# Reshaping a minibinder against an AraC family regulator

A lone tyrosine sits among the arginines, aspartates and threonines of a surface on the target, an AraC family transcriptional regulator from Actinomycetes. Every structure here, and every gain or loss in binding, is computed rather than measured.

Target sequence: MLTAIPVASRPDFSISAVTCRSDHTRWSAPEVRTDYRVVLVRRGRFHRKAAGAPAHIDTTLAYMGAPGEEESFAHPAGGDVCTSISVTPKLWRSLAGDTQAPAVQALYVDPSLDLAHRRLLAASGSGDVDYALSEELLALLATGVIVKSCG

Starting minibinder: MTLEEIYKEIMKKDDGGPIPLEFFKRRKDEGEKLSKEELKKYKKKFEKVIDFYKKLEEYYKEEGDNEDAEYFKEIVDNIKEDIEEELKKVK

In silico complex, binder last:
Amino acid sequence: MLTAIPVASRPDFSISAVTCRSDHTRWSAPEVRTDYRVVLVRRGRFHRKAAGAPAHIDTTLAYMGAPGEEESFAHPAGGDVCTSISVTPKLWRSLAGDTQAPAVQALYVDPSLDLAHRRLLAASGSGDVDYALSEELLALLATGVIVKSCG
Amino acid sequence: MTLEEIYKEIMKKDDGGPIPLEFFKRRKDEGEKLSKEELKKYKKKFEKVIDFYKKLEEYYKEEGDNEDAEYFKEIVDNIKEDIEEELKKVK
């Protein structure tokens, strides 16, 4: 069973807490997304396949998806809990310049990315600070997306 | 020790920057393996990151936040597992 709980929803981005409690070795049907995605694992592990060999995703990785990618998932190790951030192509271009796709598909979760993620979640718990939430999202993307794509 | 002080201390000790993309090639493409010298270099970086995350685990245990403490324990376990798997691939 997959549960997605909206954490924030805005015209240019959305953030969801995603819990998967299903346990299957079979790959899901491929799905194509229209937005950029950044996913950080809070607990558990799963497999993701996009344009090639499967990758193991767990708490050590943040992965990024680009518009138009086909992806499918398998959960052989039980459930997982993730933060899923969707960003429109318009917002992405304003943050990353004219780059059409991210240069990397995964980032190791270092202390800087971990702190940015935690600050984003804390800002999402505040009811009256929509622009503070946007600032923490931008900070997270800047520490993980812009720095890595320039490198 | 405050959470901010923990993060500042560990970031000051990072002498090589973020862990390079070469480590993540293994996860995307199982056919590409690290050399012994690359693995030795990454082990040093991972030891520093492990120390950082263990300090955060202890911080959250002392605060009574078991859920966050378990997260940092899990990420440490996963890093160690990755290192062990890479060591097995090097004769």

Swaps are always in the binder. Each mutant is compared with the working design, the best so far, which is initially the starting minibinder.

## 1. Phe46Leu, Tyr71Arg, Glu81Asp

Phe46 in helix 3 touches target Tyr108. In helix 4, Tyr71 lies against target Arg42 and Thr59, and Glu81 forms a salt bridge with target Arg45. Is binding gained or reduced with these swaps?

Prediction: Greatly reduced. The mutant has no reliable placement. Arg71 may be repelled by the target's arginines, though any of the swaps could contribute.

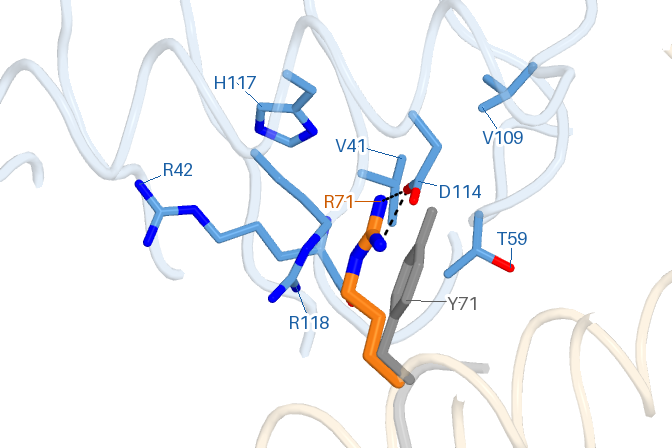
Tyr71Arg near target Arg42, Thr59 and Arg118, with the old side chain gray, the new one orange and target residues blue. Here and below, any dashes link polar atoms that lie close in one sampled model; a bond that most other predictions lack is treated as absent in the text.

## 2. Tyr7Phe, Leu56Met, Phe72Leu

Tyr7 in helix 1 hydrogen-bonds to target Asp114 and touches Leu115. Leu56 in helix 3 grazes that aspartate, while Phe72 in helix 4 meets both it and target Arg118. Could you say whether this mutant attaches better?

Prediction: No, far less well. No dependable binding position emerges. Losing the tyrosine hydroxyl that bonds to the aspartate is one possible cause.

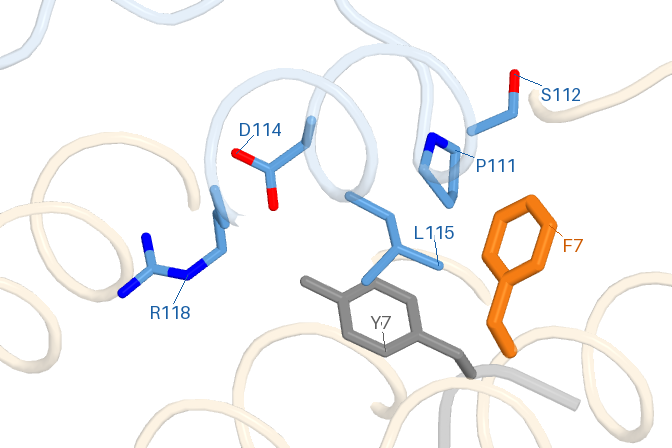
Tyr7Phe beside target Pro111, Asp114 and Leu115.

## 3. Pro18Phe, Asp29Asn, Glu30Lys

In helix 2, Pro18 touches target Lys148, while Asp29 and Glu30 have no lasting partners. A colleague asks whether this mutant binds more poorly or more strongly. What is your opinion?

Prediction: More strongly, and it becomes the working design. The binder shifts. Phe18 meets target Pro111 and bonds through its backbone to Tyr108. Asn29 touches target Ala55 and His56, bonding to the histidine's backbone, while Lys30 stays free. Binder Leu21 and Glu22 replace Phe24 against target Tyr108. Helix 2 seems better seated, though no single swap can claim the credit.

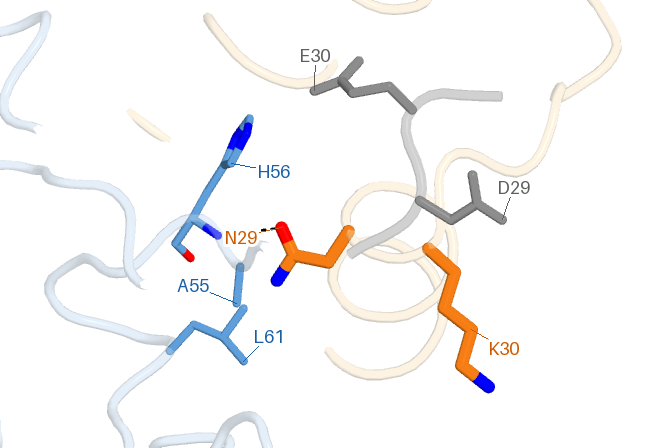
Asp29Asn and Glu30Lys with target Ala55, His56 and Leu61, the old binder overlaid on the new pose.

## 4. Tyr71Gln, Asn78Gly, Glu81Arg

Tyr71 now hydrogen-bonds to target Asp114 and touches Arg42, Thr59 and Arg118. Further along helix 4, Asn78 touches target Arg45 and Glu81 pairs with its charge. Imagine making only these swaps. How would affinity compare?

Prediction: Lower. Gln71 bonds to the backbone of target Gly44 instead, and Gly78 and Arg81 disengage. Reversing a charge opposite target Arg45 probably hurts, and glycine may loosen the helix.

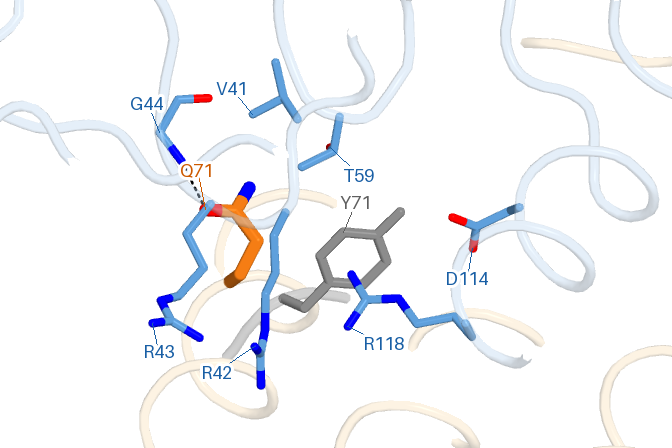
Tyr71Gln among target Arg42, Gly44, Thr59 and Asp114.

## 5. Lys25Arg, Tyr71Phe

Lys25 in helix 2, close to target Arg45, forms a salt bridge with target Asp58, hydrogen-bonds to Thr60 and touches Leu61. Binder Tyr71 bonds to target Asp114. Do these swaps increase or reduce binding?

Prediction: They reduce it sharply. Arg25 holds no steady contact, and Phe71 retains only target Thr59. Both swaps look conservative, but arginine's broad tip may not fit where lysine does, and phenylalanine has no hydroxyl to offer.

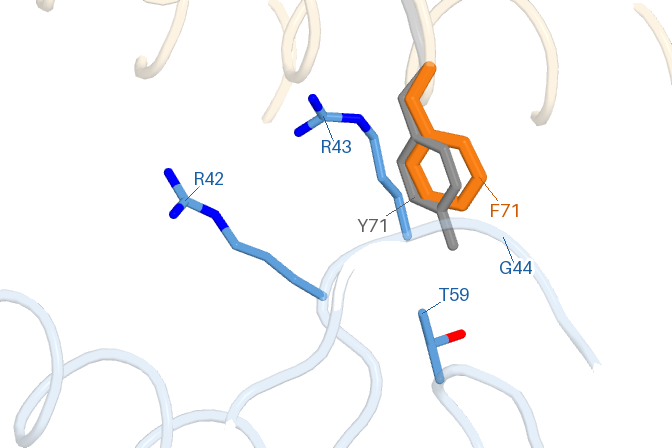
Tyr71Phe near target Arg42 and Thr59, the old binder overlaid on the new pose.

## 6. Tyr7Trp, Tyr53Phe, Tyr71Val

Tyr7 and Tyr71 both hydrogen-bond to target Asp114, while Tyr53 in helix 3 brushes target Val109 and Pro111. Would you say the binder attaches better after these swaps?

Prediction: No, much less well, and its position becomes uncertain. None of the new side chains carries a hydroxyl, and the altered shapes may also spoil the fit around the aspartate.

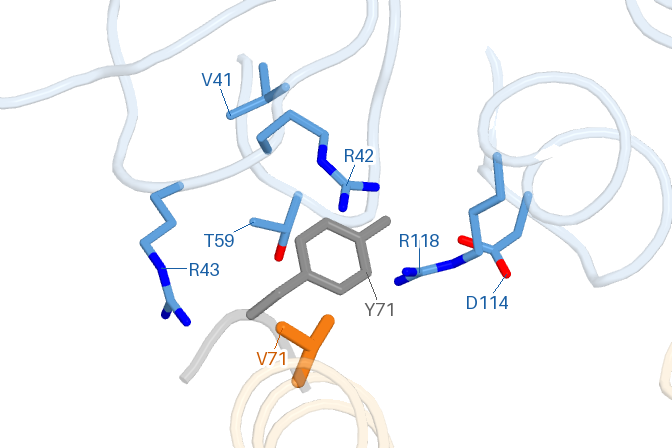
Tyr71Val with target Arg42, Thr59, Asp114 and Arg118.

## 7. Phe18Leu, Asp82Ser

Phe18 rests on target Pro111, its backbone bonded to Tyr108. Asp82 in helix 4 pairs with target Arg45 but lies near the like-charged target Asp58. Your colleague wonders whether binding weakens or strengthens. What do you think?

Prediction: It weakens greatly. Leu18 touches target Asp110 instead, Ser82 has no steady partner, and binder Lys25 loses its bridge to target Asp58. These losses apparently outweigh new contacts elsewhere.

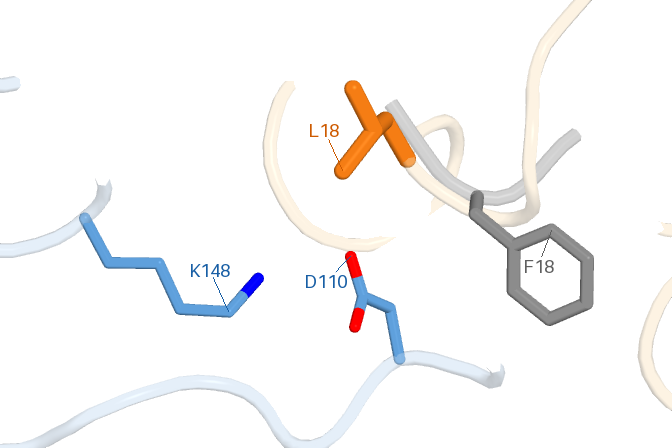
Phe18Leu with target Asp110 and Lys148, the old binder overlaid on the new pose.

## 8. Leu21Phe, Glu67Leu, Glu70Gln

Leu21 in helix 2 touches target Tyr108. In helix 4, Glu67 is unengaged and Glu70 lies against target Arg43. Picture this mutant beside the working design. How does its affinity compare?

Prediction: Much lower. Phe21 reaches target Thr60 as well as Tyr108, while Leu67 and Gln70 only skim target Arg43. Binder Phe18 loses its backbone bond, and Lys25 no longer rests against target Thr60. The larger ring may displace its neighbours.

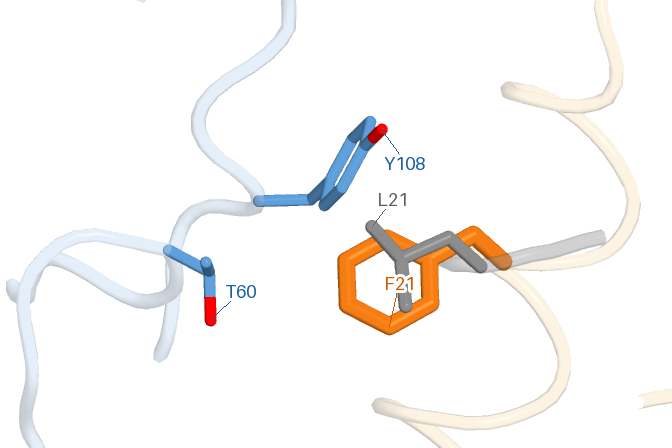
Leu21Phe beside target Thr60 and Tyr108.

## 9. Leu21Asn, Phe52Tyr, Asp82Glu

Leu21 meets target Tyr108, Phe52 in helix 3 has no regular target contact, and Asp82 pairs with target Arg45. Is binding gained or reduced here?

Prediction: Greatly reduced, with no trustworthy bound arrangement. Polar asparagine may be a poor substitute for leucine against an aromatic ring, but its effect is not isolated.

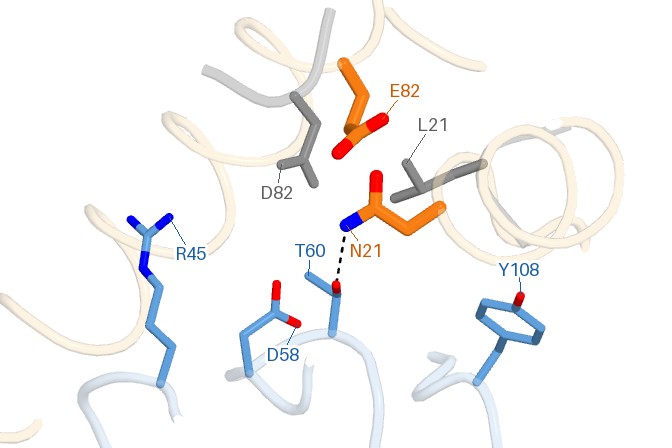
Leu21Asn and Asp82Glu with target Arg45, Asp58, Thr60 and Tyr108.

## 10. Tyr7Arg, Lys25Met, Tyr71Phe

Both tyrosines bond to target Asp114, and Lys25 engages target Asp58 and Thr60. Can you tell whether this mutant attaches better?

Prediction: It attaches far less well and cannot be placed with confidence. Methionine lacks lysine's charge and phenylalanine lacks tyrosine's hydroxyl, so both target aspartates plausibly lose partners.

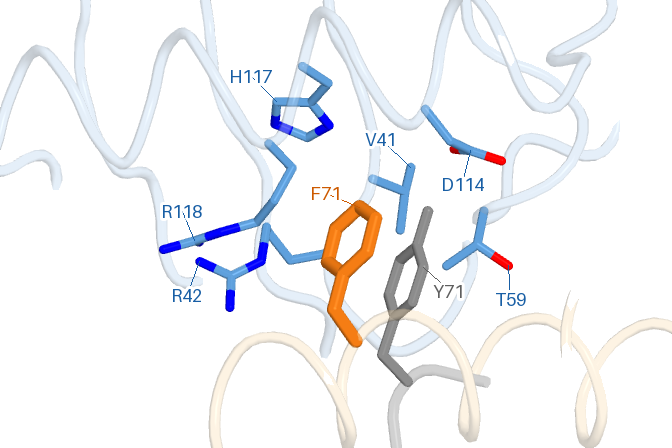
Tyr71Phe among target Arg42, Thr59, Asp114 and His117.

## 11. Glu70Gln, Glu81Gln

Glu70 touches target Arg43, and Glu81 forms a salt bridge with target Arg45. A colleague wants your opinion: is this mutant a poorer or a stronger binder?

Prediction: A poorer one. Gln70 keeps its contact, but Gln81 only grazes target Arg45, and binder Asp68 loses its bridge to target Arg42. Because glutamine is about the size of glutamate, the lost negative charge is the likely cause.

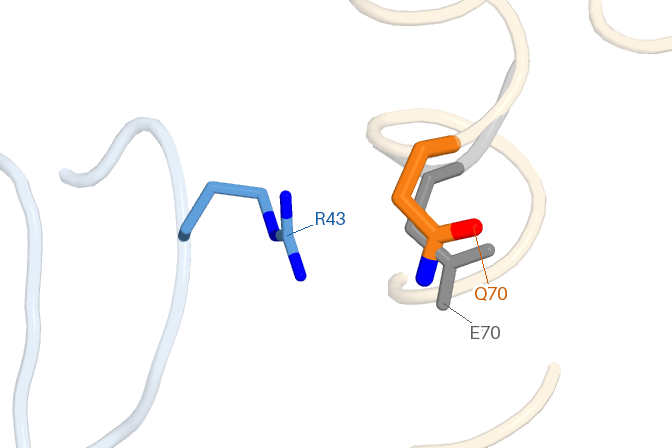
Glu70Gln beside target Arg43.

## 12. Phe52Ile, Asp68Leu, Glu74Ser

Phe52 has no steady partner. In helix 4, Asp68 bridges target Arg42 and Arg118, while Glu74 touches target Arg43 and bonds to the Gly44 backbone. Suppose only these swaps are made. Where does affinity stand?

Prediction: Far lower, without a convincing bound structure. Leucine cannot form salt bridges, and serine may be too short to reach the target backbone.

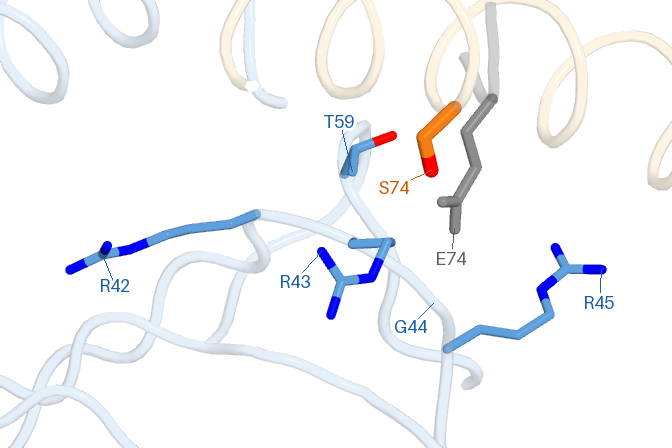
Glu74Ser near target Arg43, Gly44 and Thr59.

## 13. Phe72Lys, Ile75Val

In helix 4, Phe72 leans on target Arg118, and Ile75 on target Thr59 and Thr60. Is binding gained or reduced with this pair?

Prediction: Gained, and both swaps enter the working design. Lys72 forms a salt bridge with target Asp114, while the smaller Val75 keeps target Thr59. Binder Leu21 moves from target Tyr108 to Thr60, and binder Phe18 loses its backbone bond but reaches target Asp110. The new charge pair is a plausible reason, though valine may contribute.

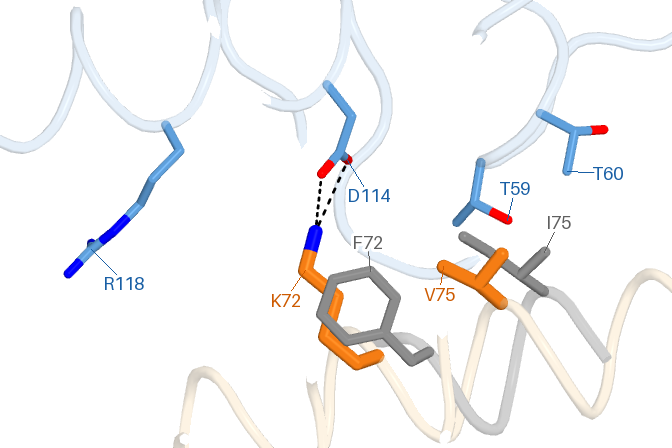
Ile75Val and Phe72Lys with target Thr59, Thr60, Asp114 and Arg118.

## 14. Glu22Leu, Asp68Leu

Glu22 in helix 2 lies against target Tyr108, and Asp68 pairs with target Arg42 and Arg118. Could you say whether attachment improves after these swaps?

Prediction: No, it is far weaker, with no reliable placement. Both mutants carrying Asp68Leu fare this way, suggesting that the arginines need an acidic partner, although neither tests that swap alone.

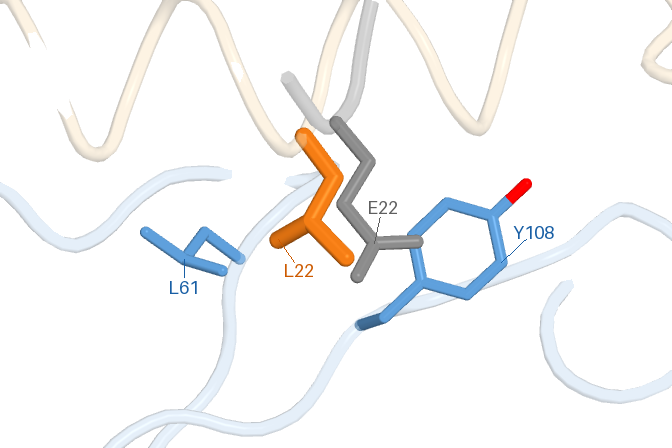
Glu22Leu near target Leu61 and Tyr108.

## 15. Glu22Thr, Val75Ile

Glu22 touches target Tyr108, and Val75, here returned to its starting identity, touches target Thr59. If a colleague asks whether binding is poorer or stronger, what do you answer?

Prediction: Much poorer. Both new residues keep those partners, so their own contacts explain little. Elsewhere, binder Lys25 loses its hydrogen bond to target Thr60, and binder Lys72 its bridge to target Asp114, suggesting an indirect disturbance of the fit.

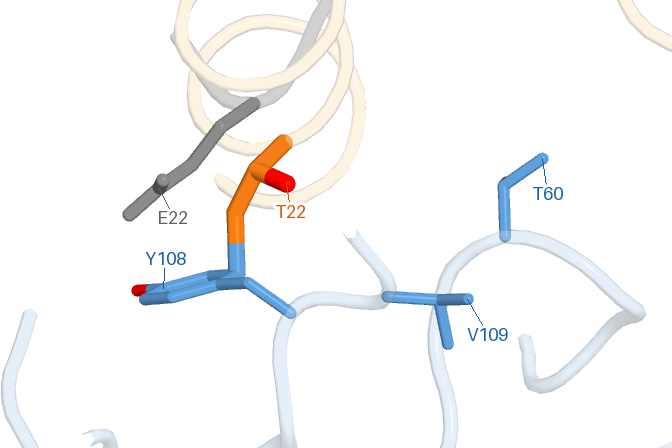
Glu22Thr with target Thr60, Tyr108 and Val109.

## 16. Tyr60Lys, Glu70Leu

Binder Tyr60 in helix 3 now hydrogen-bonds to target Arg118, and Glu70 has no lasting contact. Imagine the working design with just these swaps. How would affinity compare?

Prediction: Much lower. Lys60 sits near target Arg118, and Leu70 remains unengaged. The binder shifts, separating its Tyr71 from target Arg42 and its Asp82 from target Arg45. Repulsion between the new lysine and the nearby arginine may drive the move.

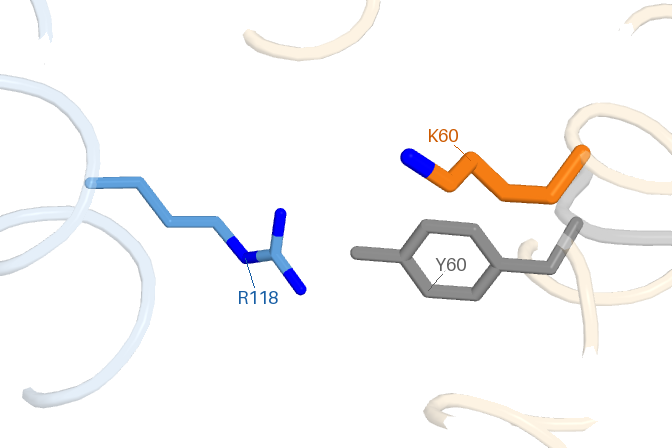
Tyr60Lys beside target Arg118, the old binder overlaid on the new pose.

## 17. Leu3Gln, Leu21Phe

Leu3 in helix 1 makes no consistent target contact, while Leu21 rests on target Thr60. Does binding rise or fall with these swaps?

Prediction: It falls. Gln3 gains a hydrogen bond to target Arg118 and Phe21 keeps the threonine contact, but binder Tyr7 leaves target Pro111. The contacts give no clear explanation, though Leu21Phe also accompanies the loss in mutant 8.

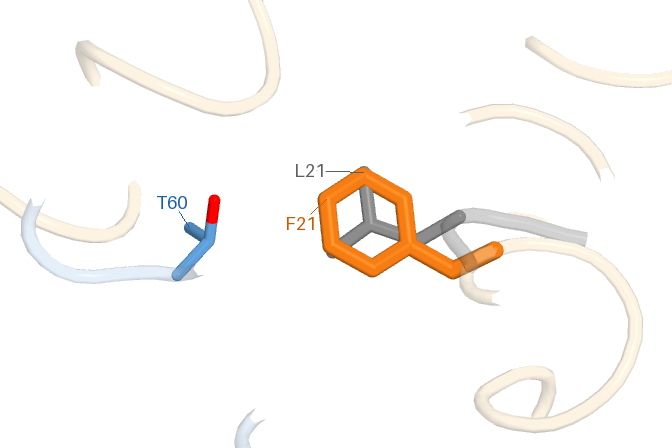
Leu21Phe beside target Thr60.

## 18. Phe23Glu, Asp68Glu, Asp82Asn

Phe23 in helix 2 has no steady partner. Asp68 bridges target Arg42 and Arg118, and Asp82 pairs with target Arg45 while lying near target Asp58. Would you say this mutant attaches better?

Prediction: Yes, and it becomes the working design. Glu23 stays free, Glu68 preserves the salt bridges, and Asn82 gives up the arginine to hydrogen-bond with target Asp58. Replacing repulsion between acids with an amide's hydrogen bond may help, although the swaps are not tested separately.

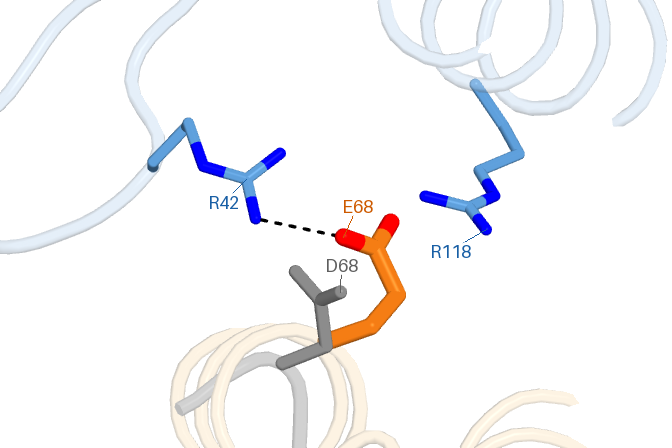
Asp68Glu with target Arg42 and Arg118.

## What the target favors

Mutant 18 is the best design overall and is predicted to bind far better than the start. It carries Pro18Phe, Phe23Glu, Asp29Asn, Glu30Lys, Asp68Glu, Phe72Lys, Ile75Val and Asp82Asn.

Final sequence: MTLEEIYKEIMKKDDGGFIPLEEFKRRKNKGEKLSKEELKKYKKKFEKVIDFYKKLEEYYKEEGDNEEAEYKKEVVDNIKENIEEELKKVK

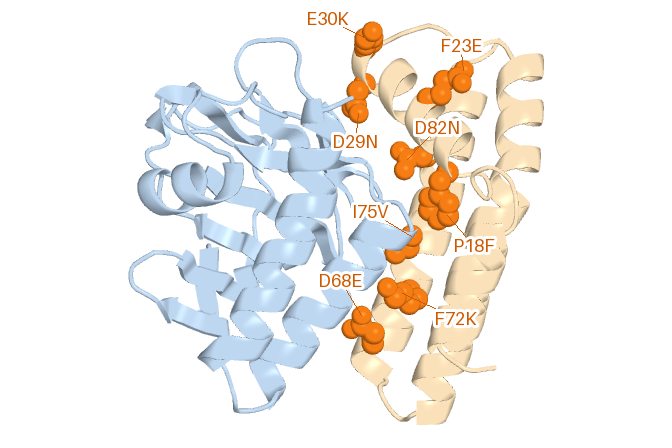
The final complex, with the target pale blue, the binder pale orange and side chains that differ from the start as orange spheres.

Every mutant combines swaps, so preferences at single positions are inferences. Along helix 4, the predictions favor matching each local charge: an acid at binder position 68 for target Arg42 and Arg118, glutamate at 81 for target Arg45, and lysine at 72 for target Asp114. They also favor glutamate at 74 for the target Gly44 backbone, compact valine at 75 against target Thr59, and a neutral amide at 82 beside target Asp58.

On helix 2, the favored residues are phenylalanine at 18 against target Pro111, leucine at 21 against target Thr60, glutamate at 22 against target Tyr108, lysine at 25 for target Asp58 and Thr60, and asparagine at 29 for the target His56 backbone. Binder Tyr7 bonds to target Asp114 and binder Tyr71 rests on target Arg42, and every mutant replacing either is predicted to bind less well.

The predictions argue against placing positive charge at binder positions 60, 71 or 81, removing the charge at 68 or 81, and assuming that a similar side chain will keep the same contacts.